# A minibinder against the YdhG-like domain-containing protein from Ilyobacter

The binder covers a mixed surface on the YdhG-like domain-containing protein from Ilyobacter: a helix bearing both hydrophobic and charged side chains, an acidic loop, and a neighbouring patch rich in aromatic rings.

Target sequence: MLIENKKIPELIRNSCEIVDRLNKQFGEVTKDEEWKEEYGYWIKENEKYGLWFGMHFGIWNTFGFPLCFSINQKESDDFSKIKLLLDSQGYKSHLYKYADNYHELVVPVRKTHFKNPKVENEIGEIIREIIEILEKNIT

Starting binder, 84 residues: DVPVRILTSAATVLVLVKYKGKWIEKQPELGKEGEVVVEVDDVSVPLSVFQYDAKGQLLRMARLKPKAEGPNIFDLSNARSEPR

All structures and outcomes here are computed rather than measured, with each effect judged by comparing predicted interfaces.

At the start, binder Leu16, Trp23, Phe50 and Tyr52 lie against the target helix. The binder stretch from Arg60 to Lys65 follows the acidic loop, while its terminal Arg84 reaches target Glu38 and Glu104. Each trial changes the parent, meaning the best binder so far, and changes are carried forward only when they improve on it.

## 1. Gln27Tyr/Leu64Phe

Gln27Tyr/Leu64Phe is expected to make little difference. Binder position 27 has no stable contact with either side chain. At strand position 64, leucine lies against target Trp35, whereas phenylalanine meets Glu34, apparently an even exchange.

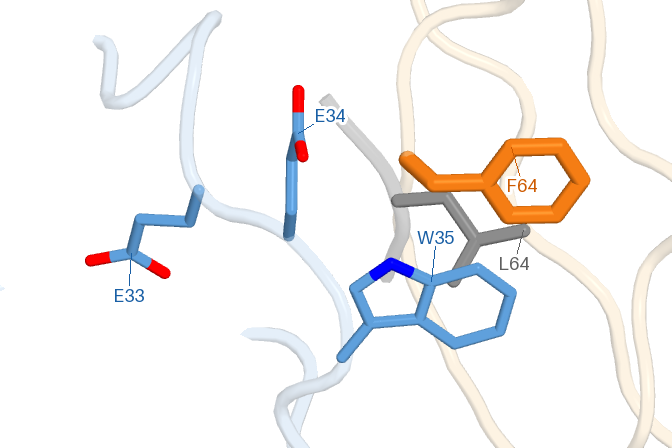
Leu64Phe beside target Glu33, Glu34 and Trp35, with the old side chain gray, the new one orange and target residues blue. In every panel, a dashed line is a polar contact in that particular model; a bond that most other predictions lack is treated as absent in the text.

## 2. Leu16Tyr

Leu16Tyr is expected to hurt. Leu16, on the binder's second strand, touches Ile8 of the target helix, and with tyrosine the complex is no longer predicted reliably. The larger, rigid ring may fit poorly here.

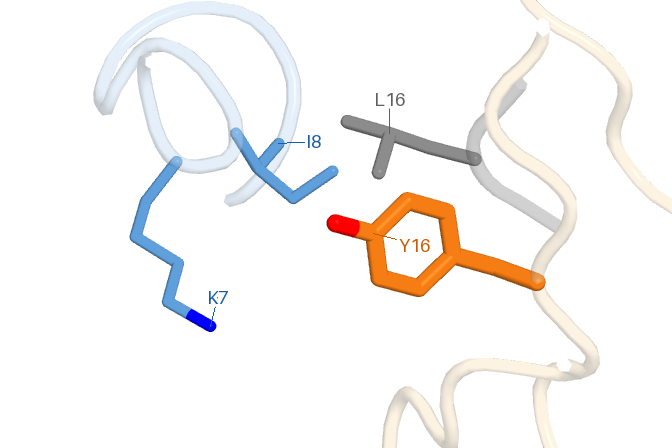
Leu16Tyr, overlaid on the parent's pose, near target Lys7 and Ile8.

## 3. Arg60Asn/Ala62Trp

Arg60Asn/Ala62Trp is expected to be a weaker binder. In the parent, Arg60 rests on target Trp35 and forms a salt bridge with Glu37, while binder Ala62 grazes the same loop. The variant's placement is uncertain. Lost charge pairing or crowding by tryptophan could each be responsible.

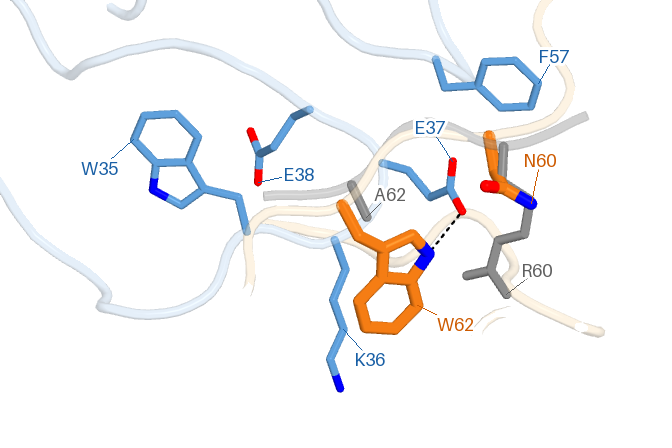
Arg60Asn/Ala62Trp with target Trp35, Lys36, Glu37, Glu38 and Phe57.

## 4. Leu16Glu

Leu16Glu is expected to weaken binding. A carboxylate replaces the binder's hydrophobic partner for target Ile8, and no dependable pose emerges. In this parent, the charge may find nothing to compensate for the lost packing.

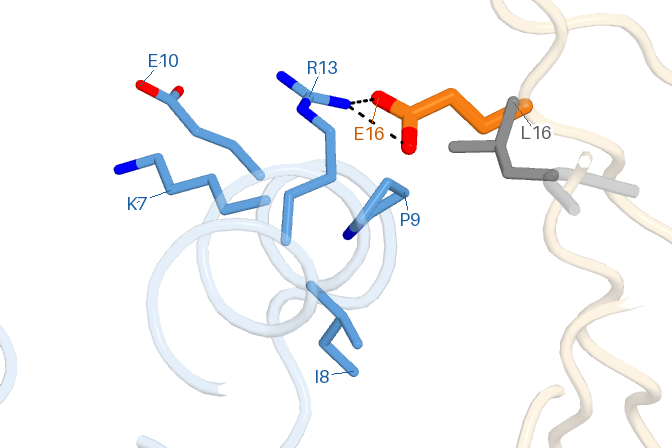
Leu16Glu near target Ile8, Pro9, Glu10 and Arg13.

## 5. Met61Ala

Met61Ala is expected to hurt. From the binder's sixth strand, Met61 nestles among target Glu38, Tyr39, Met55, His56 and Phe57. The alanine variant cannot be placed with confidence, probably because a methyl group leaves this pocket largely empty.

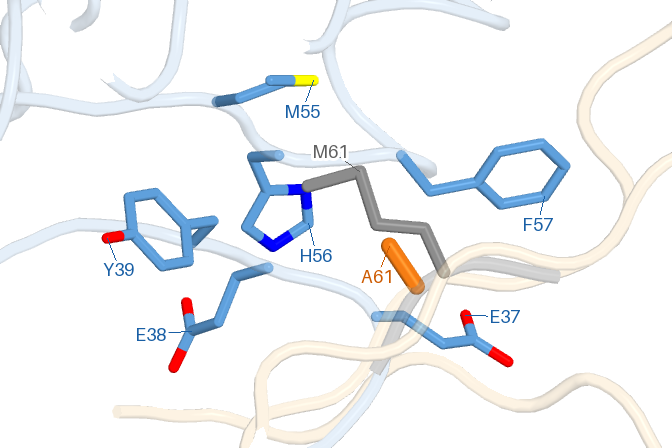
Met61Ala among target Glu38, Tyr39, Met55, His56 and Phe57.

## 6. Pro83Ala

Pro83Ala is expected to be neutral. Near the binder's C terminus, alanine touches target Tyr98 just as proline does, suggesting that this contact does not need the proline ring.

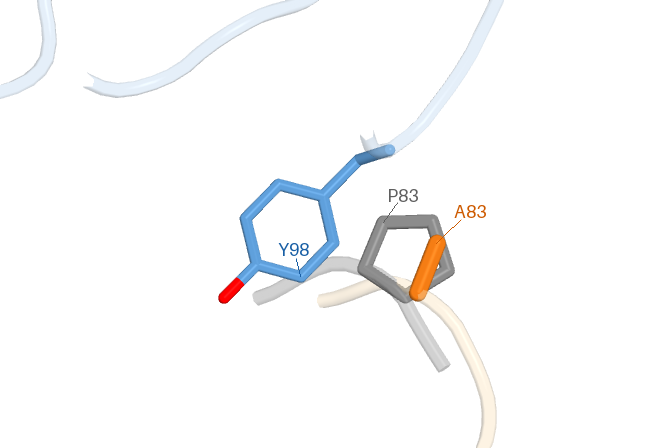
Pro83Ala beside target Tyr98.

## 7. Leu64Lys

With Leu64Lys, predicted binding stays about the same. Lysine keeps leucine's contact with target Trp35, plausibly because its methylene groups can also lie along an indole ring. Binder Leu16 and Trp23 gain contact with target Ile12, without net benefit.

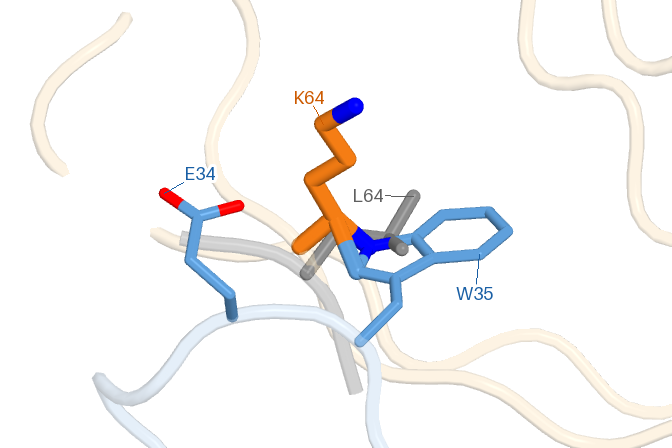
Leu64Lys beside target Glu34 and Trp35.

## 8. Met61His

Met61His is expected to give a weaker binder. Methionine's packing around target Tyr39, Met55 and Phe57 gives way to an uncertain pose. Histidine offers more bulk than alanine, but its polar, rigid ring is probably a poor substitute for a flexible, nonpolar chain.

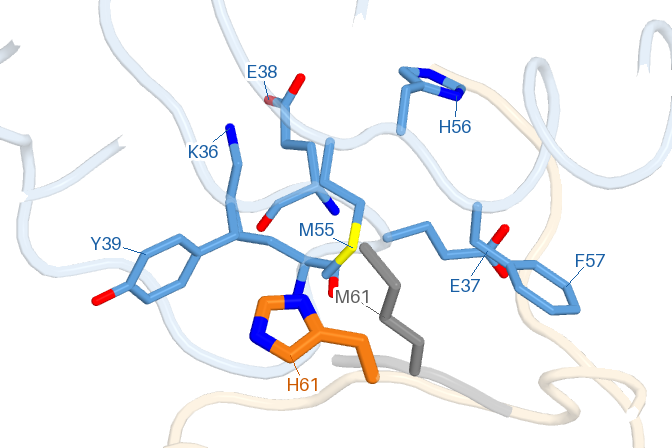
Met61His among target Glu38, Tyr39, Met55, His56 and Phe57.

## 9. Glu25Arg/Met61Ile

Together, Glu25Arg/Met61Ile are expected to hurt. Binder Glu25 has no persistent contact in the parent, Met61 fills its pocket, and the variant has no reliable placement. Branched isoleucine may fit badly, or the new arginine may repel target Arg13, which pairs with Glu25 in several neutral variants. The trial cannot separate these possibilities.

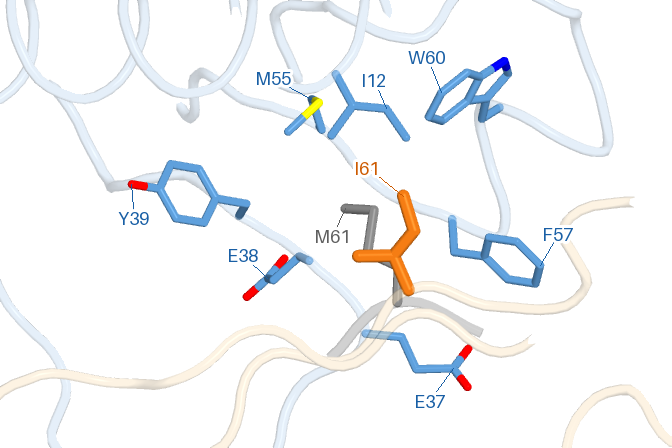
Met61Ile, overlaid on the parent's pose, near target Tyr39, Met55, Phe57 and Trp60.

## 10. Arg80Trp

Arg80Trp is expected neither to help nor to hurt. In this binder loop, arginine only brushes target Trp35 and Glu37, whereas tryptophan settles against Glu37, Phe57 and Gly58. Binder Tyr52, Phe74 and Pro83 lose contacts, however, which may cancel the gain.

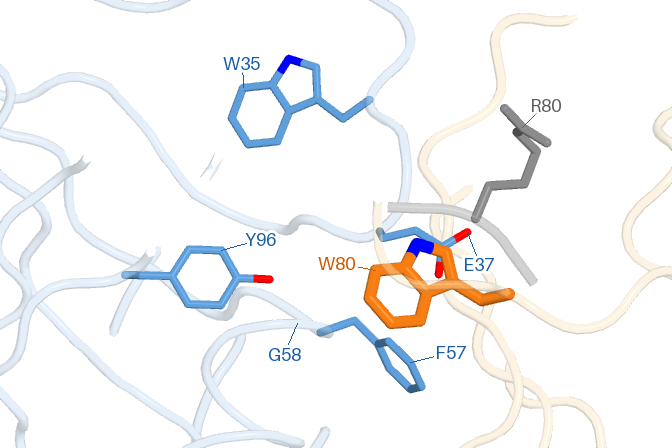
Arg80Trp with target Trp35, Glu37, Phe57 and Gly58.

## 11. Lys65Trp/Arg80Gln

Little change is expected from Lys65Trp/Arg80Gln. Tryptophan stays against target Glu34 but loses lysine's backbone hydrogen bond to it and the salt bridge to target Asp32. Binder position 80 remains peripheral. New packing between binder Ala62 and target Trp35 may offset the losses.

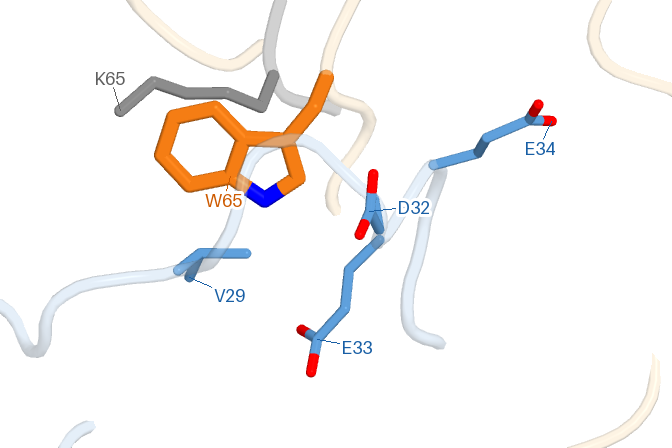
Lys65Trp near target Val29, Asp32, Glu33 and Glu34.

## 12. Thr8Tyr

Thr8Tyr is expected to help, and the variant becomes the parent. Neither side chain at this position on the binder's first strand holds a contact with the target. Elsewhere, binder Leu16 and Trp23 reach target Ile12, and binder Glu25 pairs with target Arg13. The effect may be indirect, but the same gains appear in neutral trial 7, so the contacts do not explain it.

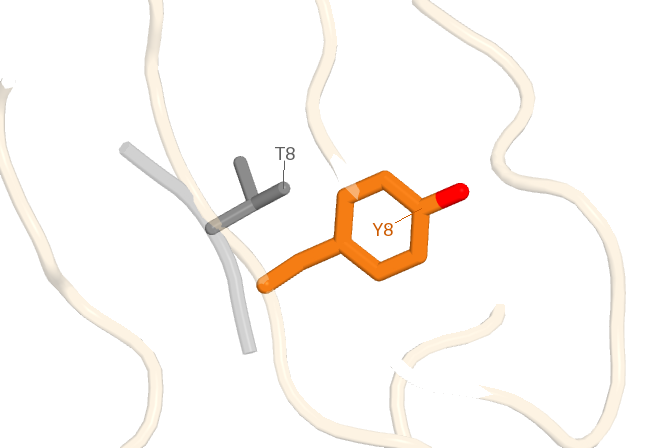
Thr8Tyr, with no target residue near enough to draw.

## 13. Leu59Glu/Glu82Leu

Leu59Glu/Glu82Leu is expected to match the new parent. Binder position 59 only skims target Phe57 before and after. Loop position 82 trades packing against target Trp35 for faint contact with Glu33 and Tyr98. Gains elsewhere, including binder Phe50 against target Met55, may balance this.

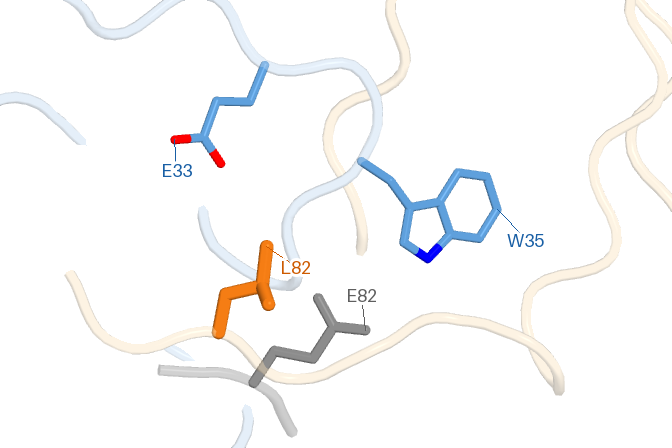
Glu82Leu near target Glu33 and Trp35.

## 14. Leu16Glu/Ser77Arg

Leu16Glu/Ser77Arg is expected to be a much stronger binder, and both changes join Thr8Tyr in the parent. The pose shifts, and binder position 16 exchanges packing against target Pro9 and Ile12 for a salt bridge with Arg13, which binder Glu25 releases. Target Glu17 gains a salt bridge from binder Lys18 and a hydrogen bond from binder Trp23, while binder Leu14 reaches target Ile3.

Binder loop position 77 has no lasting contact before or after. Yet Leu16Glu alone is unfavorable in trial 4, so glutamate cannot take sole credit. It probably depends on Tyr8, Arg77 or both to reach a pose where its charge has a partner.

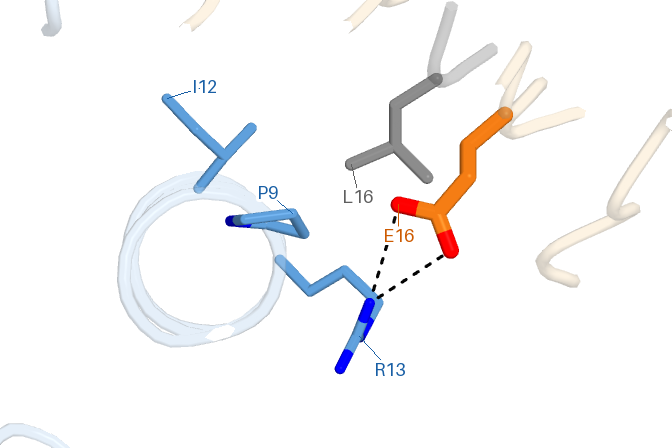
Leu16Glu with target Pro9, Ile12 and Arg13.

## 15. Gly56Asp/Arg84Gln

Gly56Asp/Arg84Gln is expected to hurt. Binder Arg84 lies against target Glu38 and Trp52, hydrogen bonds to Ser70 and Tyr98, and pairs with Glu104. The shorter, uncharged glutamine keeps none of this. Binder Asp56 meets target Pro9 more closely than glycine does, but contacts with target Met1, Ile3 and Glu4 disappear elsewhere. Losing the arginine network is a plausible cause, though either change may contribute.

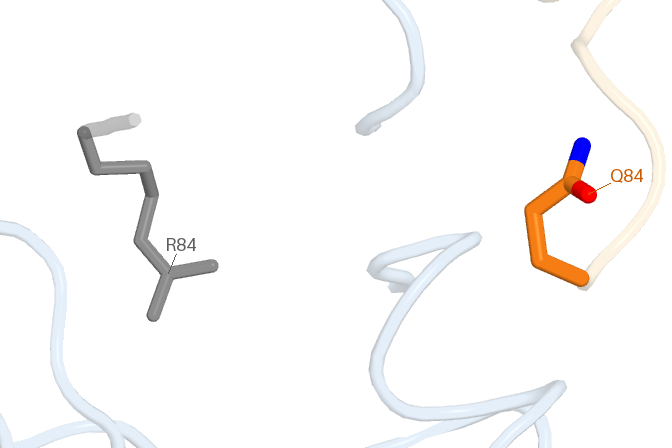
Arg84Gln, with the parent overlaid on the new pose and no target residue near enough to draw.

## 16. Leu59Glu

On its own, Leu59Glu is expected to leave binding much as it is. Both side chains make only glancing contact with target Glu37 and Phe57, which probably explains why this strand position tolerates a charge.

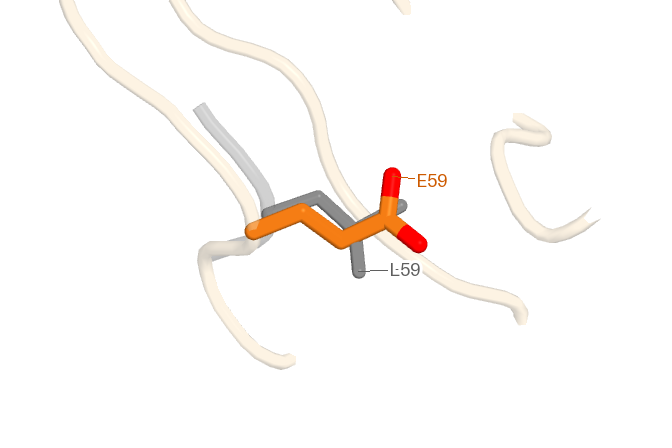
Leu59Glu, with no target residue within drawing distance.

## 17. Leu30Asn/Lys55Leu

Leu30Asn/Lys55Leu is expected to hurt badly. In the parent's loops, Leu30 rests against target Met1 and Lys55 brushes target Ile3, Glu4 and Asn5. The variant has no trustworthy pose. Removing a hydrophobic contact, or a positive charge near target Glu4, may loosen the hold on the target's N terminus.

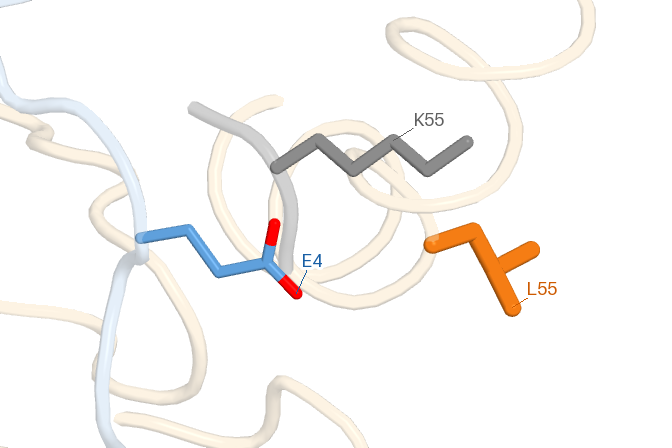
Lys55Leu, overlaid on the parent's pose, near target Glu4.

## 18. Val13Ile/Glu82Leu

Val13Ile/Glu82Leu is expected to be a far weaker binder. Binder Val13 sits against target Ile3 and binder Glu82 grazes target Lys36, but the variant's placement is unresolved. Glu82Leu is part of a neutral pair in trial 13, which hints at crowding by isoleucine. That trial precedes the pose shift, however, so neither change can be singled out.

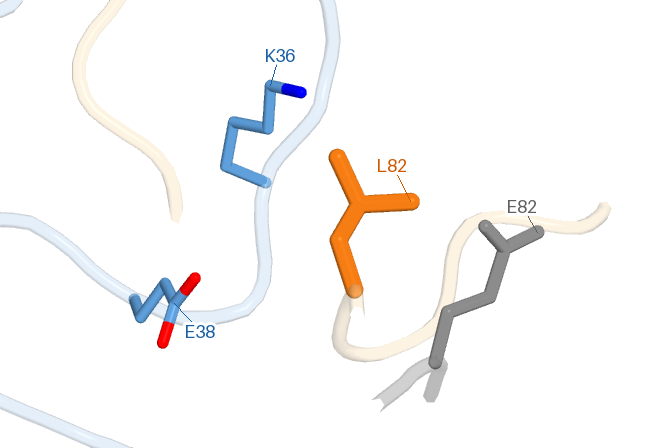
Glu82Leu near target Lys36 and Glu38.

## 19. Met61Phe/Arg80Ser

Met61Phe/Arg80Ser is expected to weaken binding. Phenylalanine touches target Trp35, Glu38, Tyr39 and Phe57, but loses methionine's contacts with Met55 and His56 and its backbone hydrogen bonding to Glu37. Binder Lys65 also loses hydrogen bonds to the acidic loop, while position 80 stays marginal. The ring may displace the strand, although its effect is not isolated.

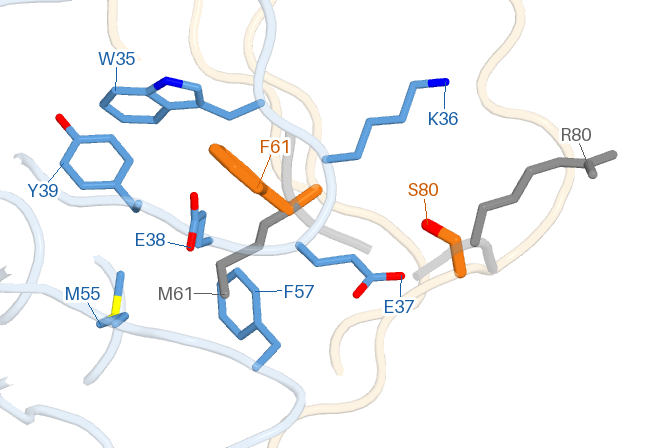
Met61Phe/Arg80Ser with target Trp35, Glu37, Glu38, Tyr39, Met55 and Phe57.

## What this target wants from a binder

The best design is Thr8Tyr/Leu16Glu/Ser77Arg from trial 14. Its interface is confidently predicted, and it is expected to bind much more strongly than the starting design.

Final sequence: DVPVRILYSAATVLVEVKYKGKWIEKQPELGKEGEVVVEVDDVSVPLSVFQYDAKGQLLRMARLKPKAEGPNIFDLRNARSEPR

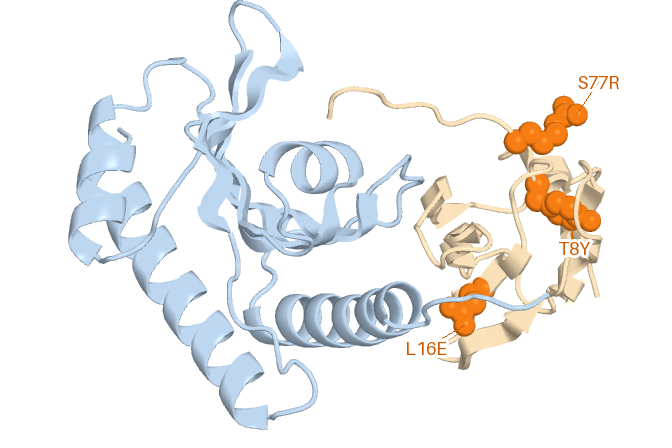
The final complex, with the target pale blue, the binder pale orange and side chains that differ from the start as orange spheres.

The predictions favor a flexible, nonpolar methionine at binder position 61, reaching target Met55, His56 and Phe57. Alanine and histidine are unfavorable there, as are the pairs containing isoleucine or phenylalanine. Nearby, the favored design keeps backbone hydrogen bonds along the acidic loop, with binder Arg60 paired to target Glu37 and binder Arg84 to target Glu104. Both variants that replace one of these arginines fare worse, though each carries a second change.

Along the target helix, the predictions favor aromatic packing from binder Trp23, Phe50 and Tyr52, bordered by complementary charges: binder Glu16 for target Arg13, and binder Lys18 for target Glu17 and Asp20. Glu16 is favored only in the design that also has Tyr8 and Arg77, so these residues are best kept together, and tyrosine at 16 is best avoided.

At the target's N terminus, the modelled interface uses aliphatic side chains at binder positions 13, 14 and 30, and the paired changes involving 13 or 30 bring the largest predicted losses. Binder positions 59, 64, 80 and 83 tolerate the single substitutions tried, but even added contact there brings no expected gain.